Biochemist: What is the target, and how does the starting design sit on it?

The target is a bacterial ABC-type quaternary amine transporter, possibly just one domain of it: MILSVKNLTKIYEDKTVVDNVEFELEKGKMLCILGPSGCGKSTILNMIGGFVKPNSGQIILDGEDITHLTAEKRDITTVFQSYGLFYHMNVFKNIAYGLKFKNMDKATIENKVNEMIDLVGLKGHEKKMIDELSGGQRQRVALARSLVLSPKLLLLDEPLSNLDQKLRVSMRLLIKNIQKNLGTTMIFVTHDQNEAFELADDIILMNKGKIEQHSYPLDIYKNPKNNFVLNFIGEKNIFEGYYVRPEDVKISDQGEDGVIKDIVFQGSSVKVVIQLEDKTIDSYMLNNDFTNEVGDKVKVIYSKRKLPTN

The starting design is a 66-residue minibinder: EKEKKEAKKALVFDFQVLENFLIQIEDYIRGGDDEYAEMYLENAKEQAERLREDRDFFIKVLKEER

Structure prediction before any mutation:
Amino acid sequence: MILSVKNLTKIYEDKTVVDNVEFELEKGKMLCILGPSGCGKSTILNMIGGFVKPNSGQIILDGEDITHLTAEKRDITTVFQSYGLFYHMNVFKNIAYGLKFKNMDKATIENKVNEMIDLVGLKGHEKKMIDELSGGQRQRVALARSLVLSPKLLLLDEPLSNLDQKLRVSMRLLIKNIQKNLGTTMIFVTHDQNEAFELADDIILMNKGKIEQHSYPLDIYKNPKNNFVLNFIGEKNIFEGYYVRPEDVKISDQGEDGVIKDIVFQGSSVKVVIQLEDKTIDSYMLNNDFTNEVGDKVKVIYSKRKLPTN
Amino acid sequence: EKEKKEAKKALVFDFQVLENFLIQIEDYIRGGDDEYAEMYLENAKEQAERLREDRDFFIKVLKEER
């Protein structure tokens, strides 16, 4: 394991914000810390980066206890939510900034920076000032500036939060490409579960300063450990003793009698609200195969999943 | 010279971290997360003190060079 976080706790005055958090991360893997606003995810990231001191616990990077090292002495680079870019420097100078402290000659710096500019898709923008860039381009500069330093661990604080949906898709593809090409170990925090499912090898779902579940994406989706995880992850129909994922509800020749109450077109899929005898159930169906109308009498089948015990 | 270079690096880094905390505070205020905004004010205060200490060290290094 390249990173071990042991019993990490942070208290602000009279409130515990991170409560005895423990996890490990394998080299070259991507960990996502997911959770609602105020769950402690950014505070954990800031403690690993060295910006916030823990009240107790340990942070071990590549076998070294770095808990008490100042941030600049950690072999960790952070891409802040604010990006932290120098607005009085152009793209090239922003990316090159950290390399000048590594005693490199000018030619080596130029080669490394240009290679990184190409990798993040900013070729031709080298001399632009930061205020001339789009949000997506600023994100790419921030990423390139951090990566050019070849850190053991890259921390990303809500890296997609300032981007529109189209740019978020392109940035997710870029992050995957970077991990494939460089093998960089990464932790990112987000409130968007789609980002976590698309990017992460492992997800930590946090609530109120504590880890609710830590596993790979499919396991969290299929086997929520407790009611918080079930309610947070994905869409569901909750009934007494069980739940049903909307994608597991199908109109069939057999099953429970129902009446279609509402149809919500969502593009390639359609959300169908079906009134059963004693309950309402939401379903997701492919638009191509859906021919029913509101008021139609149908039969539905669905897979019941046992509610978590907590 | 090495000491001066490291003092500058530390000071610039301190400004970047402070800027990030201030932007996060603004975002929390706009989002109605007032309690979390207050917590990040504590982070910003601690960072401002760190910046002041590194500023004083940088000034000391400059005076010794002269």

Structural biologist: It has no reliable placement on the target, so we cannot yet describe an interface. Every structure and every effect on binding we discuss is a computed prediction, not a measurement.

Biochemist: What does p.Tyr40Lys do, in the binder's second helix?

Structural biologist: It is expected to reduce affinity. A flat aromatic side chain gives way to a flexible, positively charged one, but neither version docks convincingly, so contacts cannot explain the difference. We keep the starting sequence.

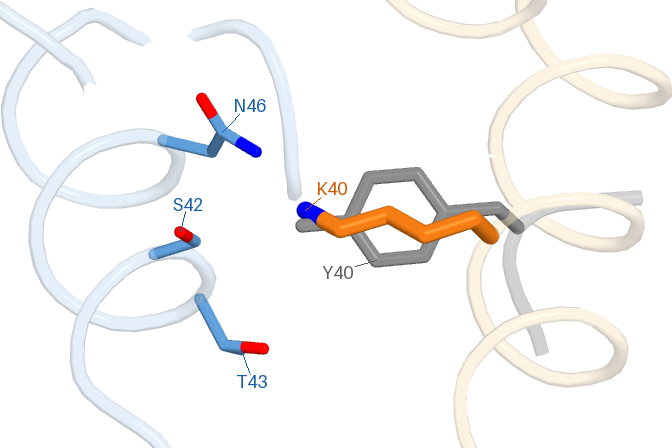
The binder's p.Tyr40Lys, with the old side chain in gray, the new one in orange, and target Ser42, Thr43 and Asn46 in blue. The close-ups each come from a single predicted structure, whose polar contacts are dashed; the text counts only contacts that most of the models share.

Biochemist: And p.Ile23Tyr, in the first helix?

Structural biologist: That brings a large predicted gain. The binder now takes up a defined position, with its Tyr23 lying against target Gln81 and Ser82 and hydrogen bonding to target Asn162. A broad ring probably covers this polar stretch better than branched isoleucine can. This mutant becomes the working design.

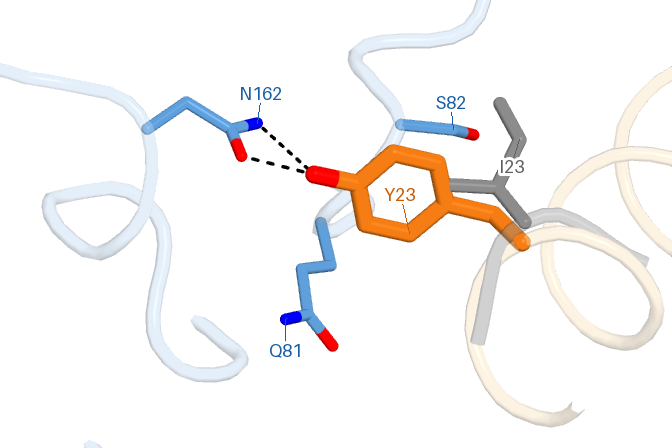
The binder's p.Ile23Tyr beside target Gln81, Ser82 and Asn162.

Biochemist: How does p.Tyr36Thr fare, in the second helix?

Structural biologist: The modelled interface deteriorates sharply. In the working design, Tyr36 rests on target Val17 and Gly38 and hydrogen bonds to that glycine's backbone. With threonine, the binder has no dependable placement. Threonine keeps a hydroxyl, but presumably lacks the reach and the ring surface to do the same job. Tyr36 stays.

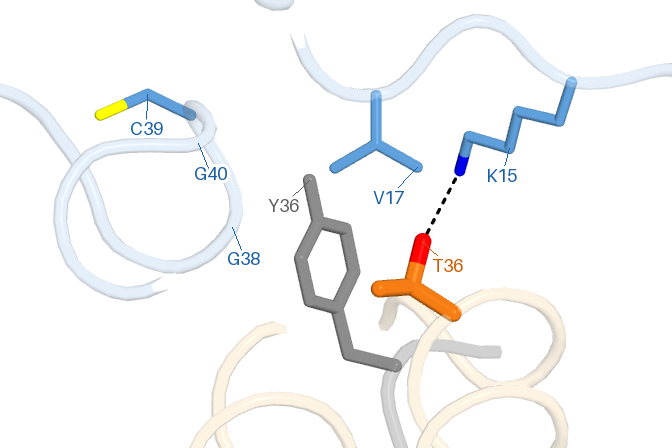
The binder's p.Tyr36Thr with target Lys15, Val17, Gly38, Cys39 and Gly40.

Biochemist: What about p.Val17Lys, in the binder's first helix?

Structural biologist: A large predicted loss. The binder's Val17 touches the ring of target Phe51, and with lysine the docking becomes uncertain. A compact nonpolar group suits an aromatic face, whereas a long, flexible chain ending in a charge probably fits poorly. The valine is retained.

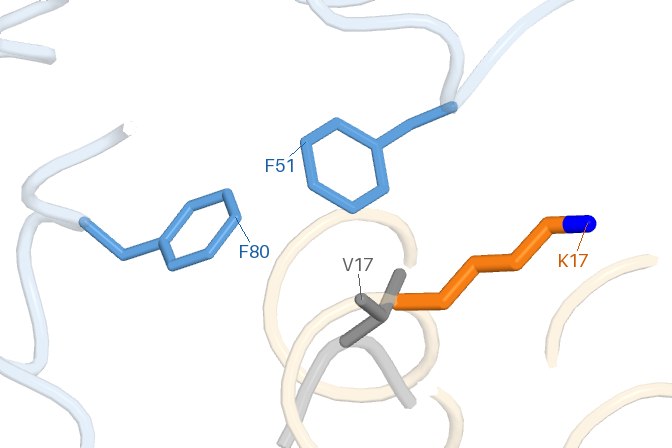
The binder's p.Val17Lys near target Phe51 and Phe80.

Biochemist: Suppose the second helix gets p.Glu42Arg.

Structural biologist: That is expected to reduce affinity. The binder's Glu42 has no consistent partner in the working design, while arginine lies against target Glu13 and forms a salt bridge with it. The contacts don't explain the loss, but they do show that an extra charge pair need not improve the whole complex. We keep glutamate.

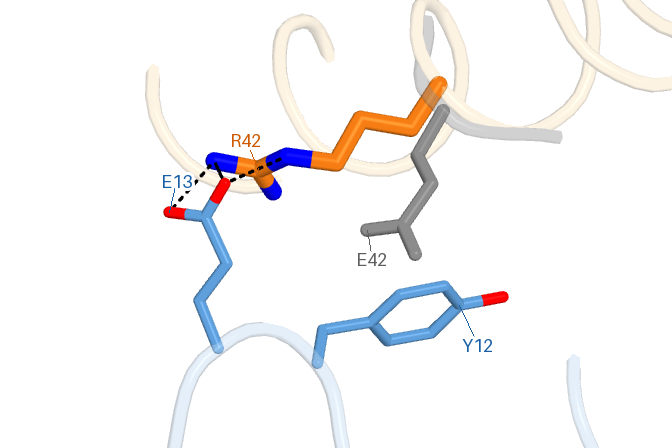
The binder's p.Glu42Arg with target Tyr12 and Glu13.

Biochemist: What happens with p.Val17Met?

Structural biologist: The modelled interface deteriorates badly. Valine's contact with target Phe51 gives way to a binder with no settled position. Methionine is uncharged, so charge alone is unlikely to explain the lysine result. Both replacements are long and unbranched, which suggests that this spot prefers a short, compact side chain. Valine remains.

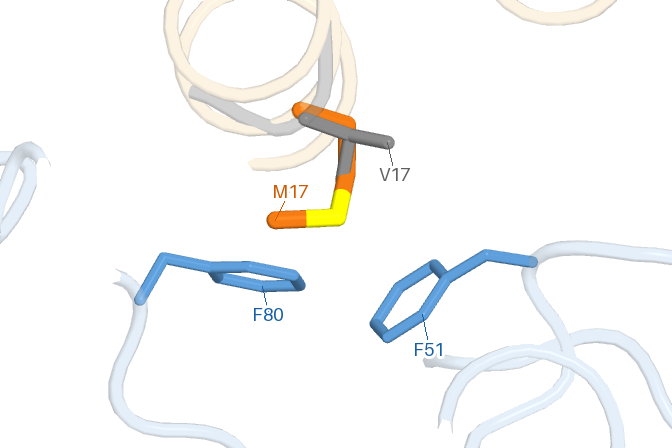
The binder's p.Val17Met near target Phe51 and Phe80.

Biochemist: And p.Lys5Leu, near the start of the first helix?

Structural biologist: Predicted affinity is essentially unchanged. The binder's Lys5 leans on target Phe101 and hydrogen bonds to the backbone of target Lys100. Leucine loses that bond but keeps the contact with the ring, so a hydrocarbon surface may be enough here. With no clear benefit, the mutation is not carried forward.

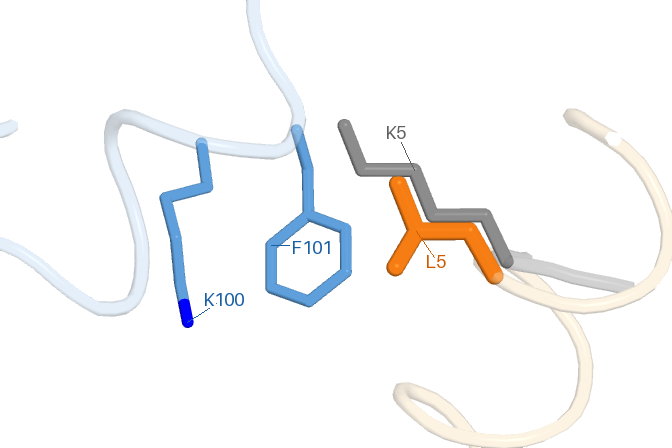
The binder's p.Lys5Leu beside target Lys100 and Phe101.

Biochemist: What does p.Asp33Glu do, in the loop between the helices?

Structural biologist: The modelled interface holds about level. The binder's Asp33 hydrogen bonds to target Ser37, which the longer glutamate only grazes. Elsewhere, binder Phe21 loses contact with target Val52, and binder Tyr40 loses a hydrogen bond to target Thr43. Those contacts seem dispensable in this mutant, but the working design keeps aspartate.

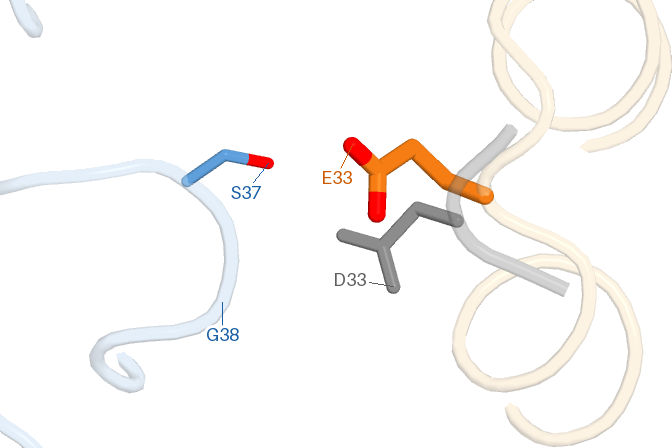
The binder's p.Asp33Glu with target Ser37 and Gly38.

Biochemist: How about p.Met39Phe, in the second helix?

Structural biologist: It is expected to reduce affinity greatly. The binder's Met39 nestles among target Tyr12, Lys15 and Val17, and with phenylalanine no convincing arrangement emerges. Methionine can bend to follow an uneven surface, while a rigid ring may be too bulky for this space. Met39 stays.

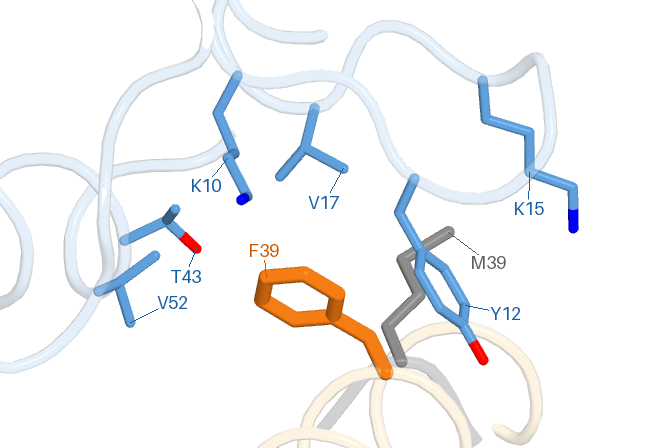
The binder's p.Met39Phe with target Lys10, Tyr12, Lys15, Val17, Thr43 and Val52.

Biochemist: What if p.Tyr23Phe takes the hydroxyl off that ring?

Structural biologist: There is no appreciable predicted change. Phenylalanine still lies against target Gln81 and Ser82, though it cannot make tyrosine's hydrogen bond to target Asn162. That points to the ring as the main source of the earlier gain. The working design continues with tyrosine.

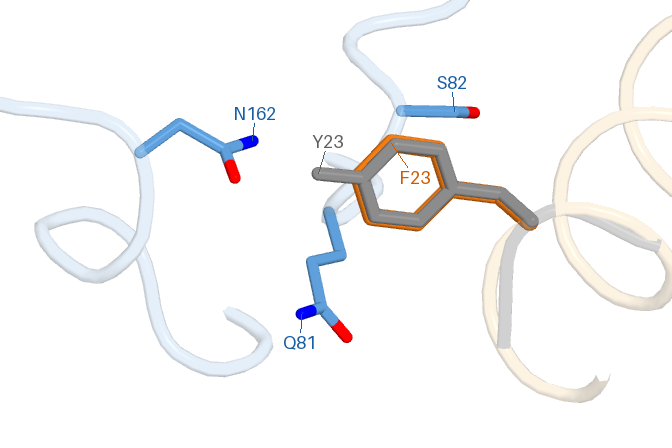
The binder's p.Tyr23Phe beside target Gln81, Ser82 and Asn162.

Biochemist: And p.Tyr23Leu?

Structural biologist: Here the prediction is a large loss. Tyrosine's contacts with target Gln81, Ser82 and Asn162 give way to uncertain docking, as with the original isoleucine. Both aromatic residues support a defined complex and neither aliphatic one does, so the site seems to need a flat ring more than general hydrophobicity. Tyr23 is kept.

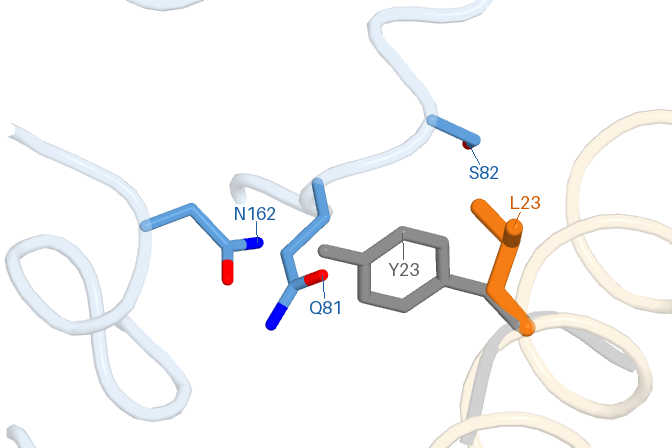
The binder's p.Tyr23Leu beside target Gln81, Ser82 and Asn162.

Biochemist: What do p.Asn20Trp and p.Asp27Ile do together, both in the first helix?

Structural biologist: The modelled interface deteriorates severely. In the working design, Asn20 touches target Phe80 and hydrogen bonds to the backbone of target Gln81 and Ser82, as well as to the serine side chain. Binder Asp27 only brushes target Gln81. The double mutant cannot be placed reliably. Tryptophan might crowd that small polar site, but the mutations come together, so we cannot assign the loss to either. Neither is adopted.

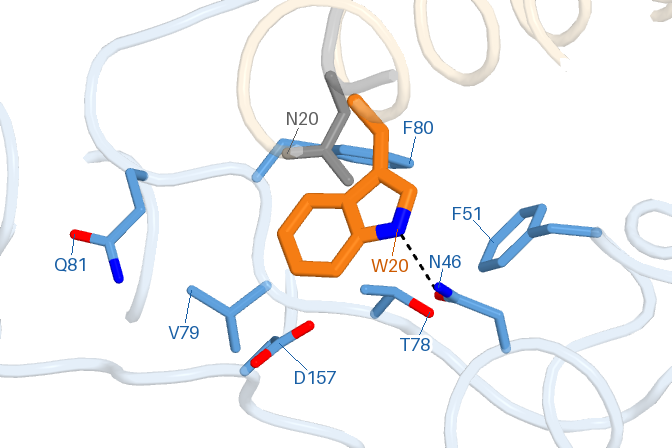
The binder's p.Asn20Trp with target Asn46, Phe51, Thr78, Val79, Phe80, Gln81 and Asp157.

Biochemist: What is the effect of p.Asn43Phe, in the second helix?

Structural biologist: It is expected to enhance affinity greatly. The binder's Asn43 touches and hydrogen bonds to target Tyr12, whereas phenylalanine settles against target Lys10 and Val52. The valine and the lysine's hydrocarbon stem plausibly give the ring a good nonpolar surface.

Other contacts shift too. Binder Gln24 and Asp27 gain hydrogen bonds to target Asn46 and Gln81, respectively, and binder Asp33 now packs against target Ser37. Binder Asn20 loses its hydrogen bonds to target Ser82, and binder Met39 leaves target Lys15. The benefit may therefore include a broader resettling. This is now the working design.

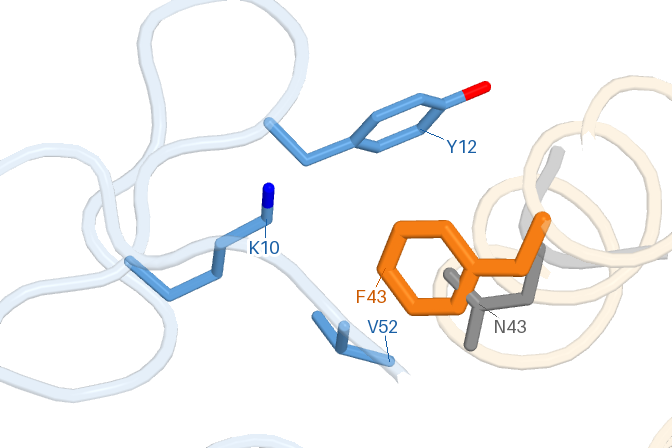
The binder's p.Asn43Phe with target Lys10, Tyr12 and Val52.

Biochemist: And p.Lys4Ala together with p.Phe13Leu, in the first helix?

Structural biologist: The modelled interface improves. Binder position 4 has no lasting target contact as either lysine or alanine. Leucine at position 13 keeps phenylalanine's contacts with target Phe51, Ala71 and Glu72 and adds target Phe80. Binder Lys9 and Ala10 now meet target Glu72, with Lys9 hydrogen bonding to its backbone. Meanwhile, binder Gln24 loses its bond to target Asn46, and binder Tyr36 loses its packing and backbone hydrogen bond with target Gly40.

The smaller leucine may let the helix sit closer, and alanine may stabilize the helix, but neither mutation is isolated. Both join the working design.

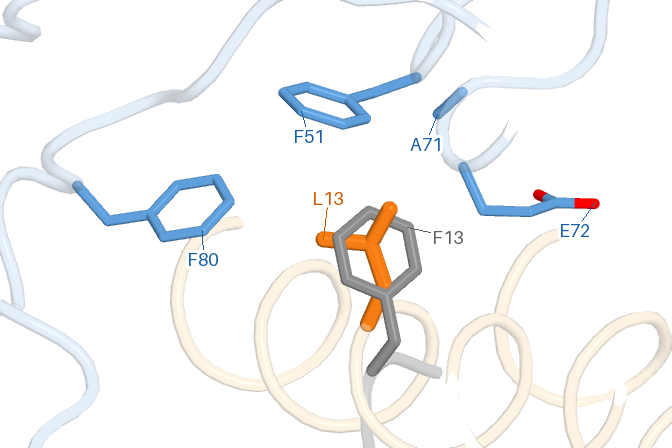
The binder's p.Phe13Leu among target Phe51, Ala71, Glu72 and Phe80.

Biochemist: Which design comes out best overall?

Structural biologist: The one carrying p.Lys4Ala, p.Phe13Leu, p.Ile23Tyr and p.Asn43Phe. It shows a large predicted gain over the start, and its interface is modelled with confidence.

Its sequence is: EKEAKEAKKALVLDFQVLENFLYQIEDYIRGGDDEYAEMYLEFAKEQAERLREDRDFFIKVLKEER

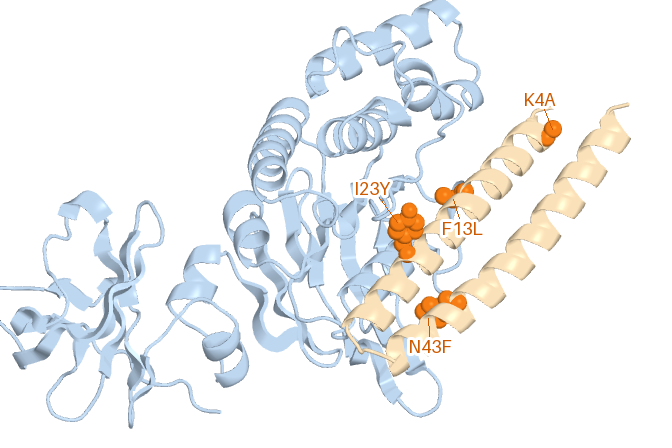
The whole final complex, with the target in pale blue, the binder in pale orange, and side chains that differ from the start as orange spheres.

Biochemist: So what does this target want from a binder?

Structural biologist: The predictions favor two helices sharing the interface. On the binder's first helix, they favor compact nonpolar side chains, Leu13 and Val17, against target Phe51 and Phe80, and an aromatic ring at position 23 against target Ser82. Binder Asn20, Gln24 and Asp27 supply hydrogen bonds to target Gln81 and Asp157, though their individual worth is untested.

On the binder's second helix, they favor Tyr36 reaching target Val17 and Gly38, flexible Met39 against target Tyr12 and Val17, and Phe43 on target Lys10 and Val52. Binder Tyr40 hydrogen bonds to target Thr43 and Asn46 in the final model.

Binder positions 5 and 33 tolerate the replacements tried. The predictions argue against long side chains at binder position 17, aliphatic ones at 23, a short one at 36, a rigid ring at 39, lysine at 40, arginine at 42, and tryptophan at 20 combined with isoleucine at 27. They favor matching each side chain's shape to its patch of the target over simply adding bulk or charge pairs.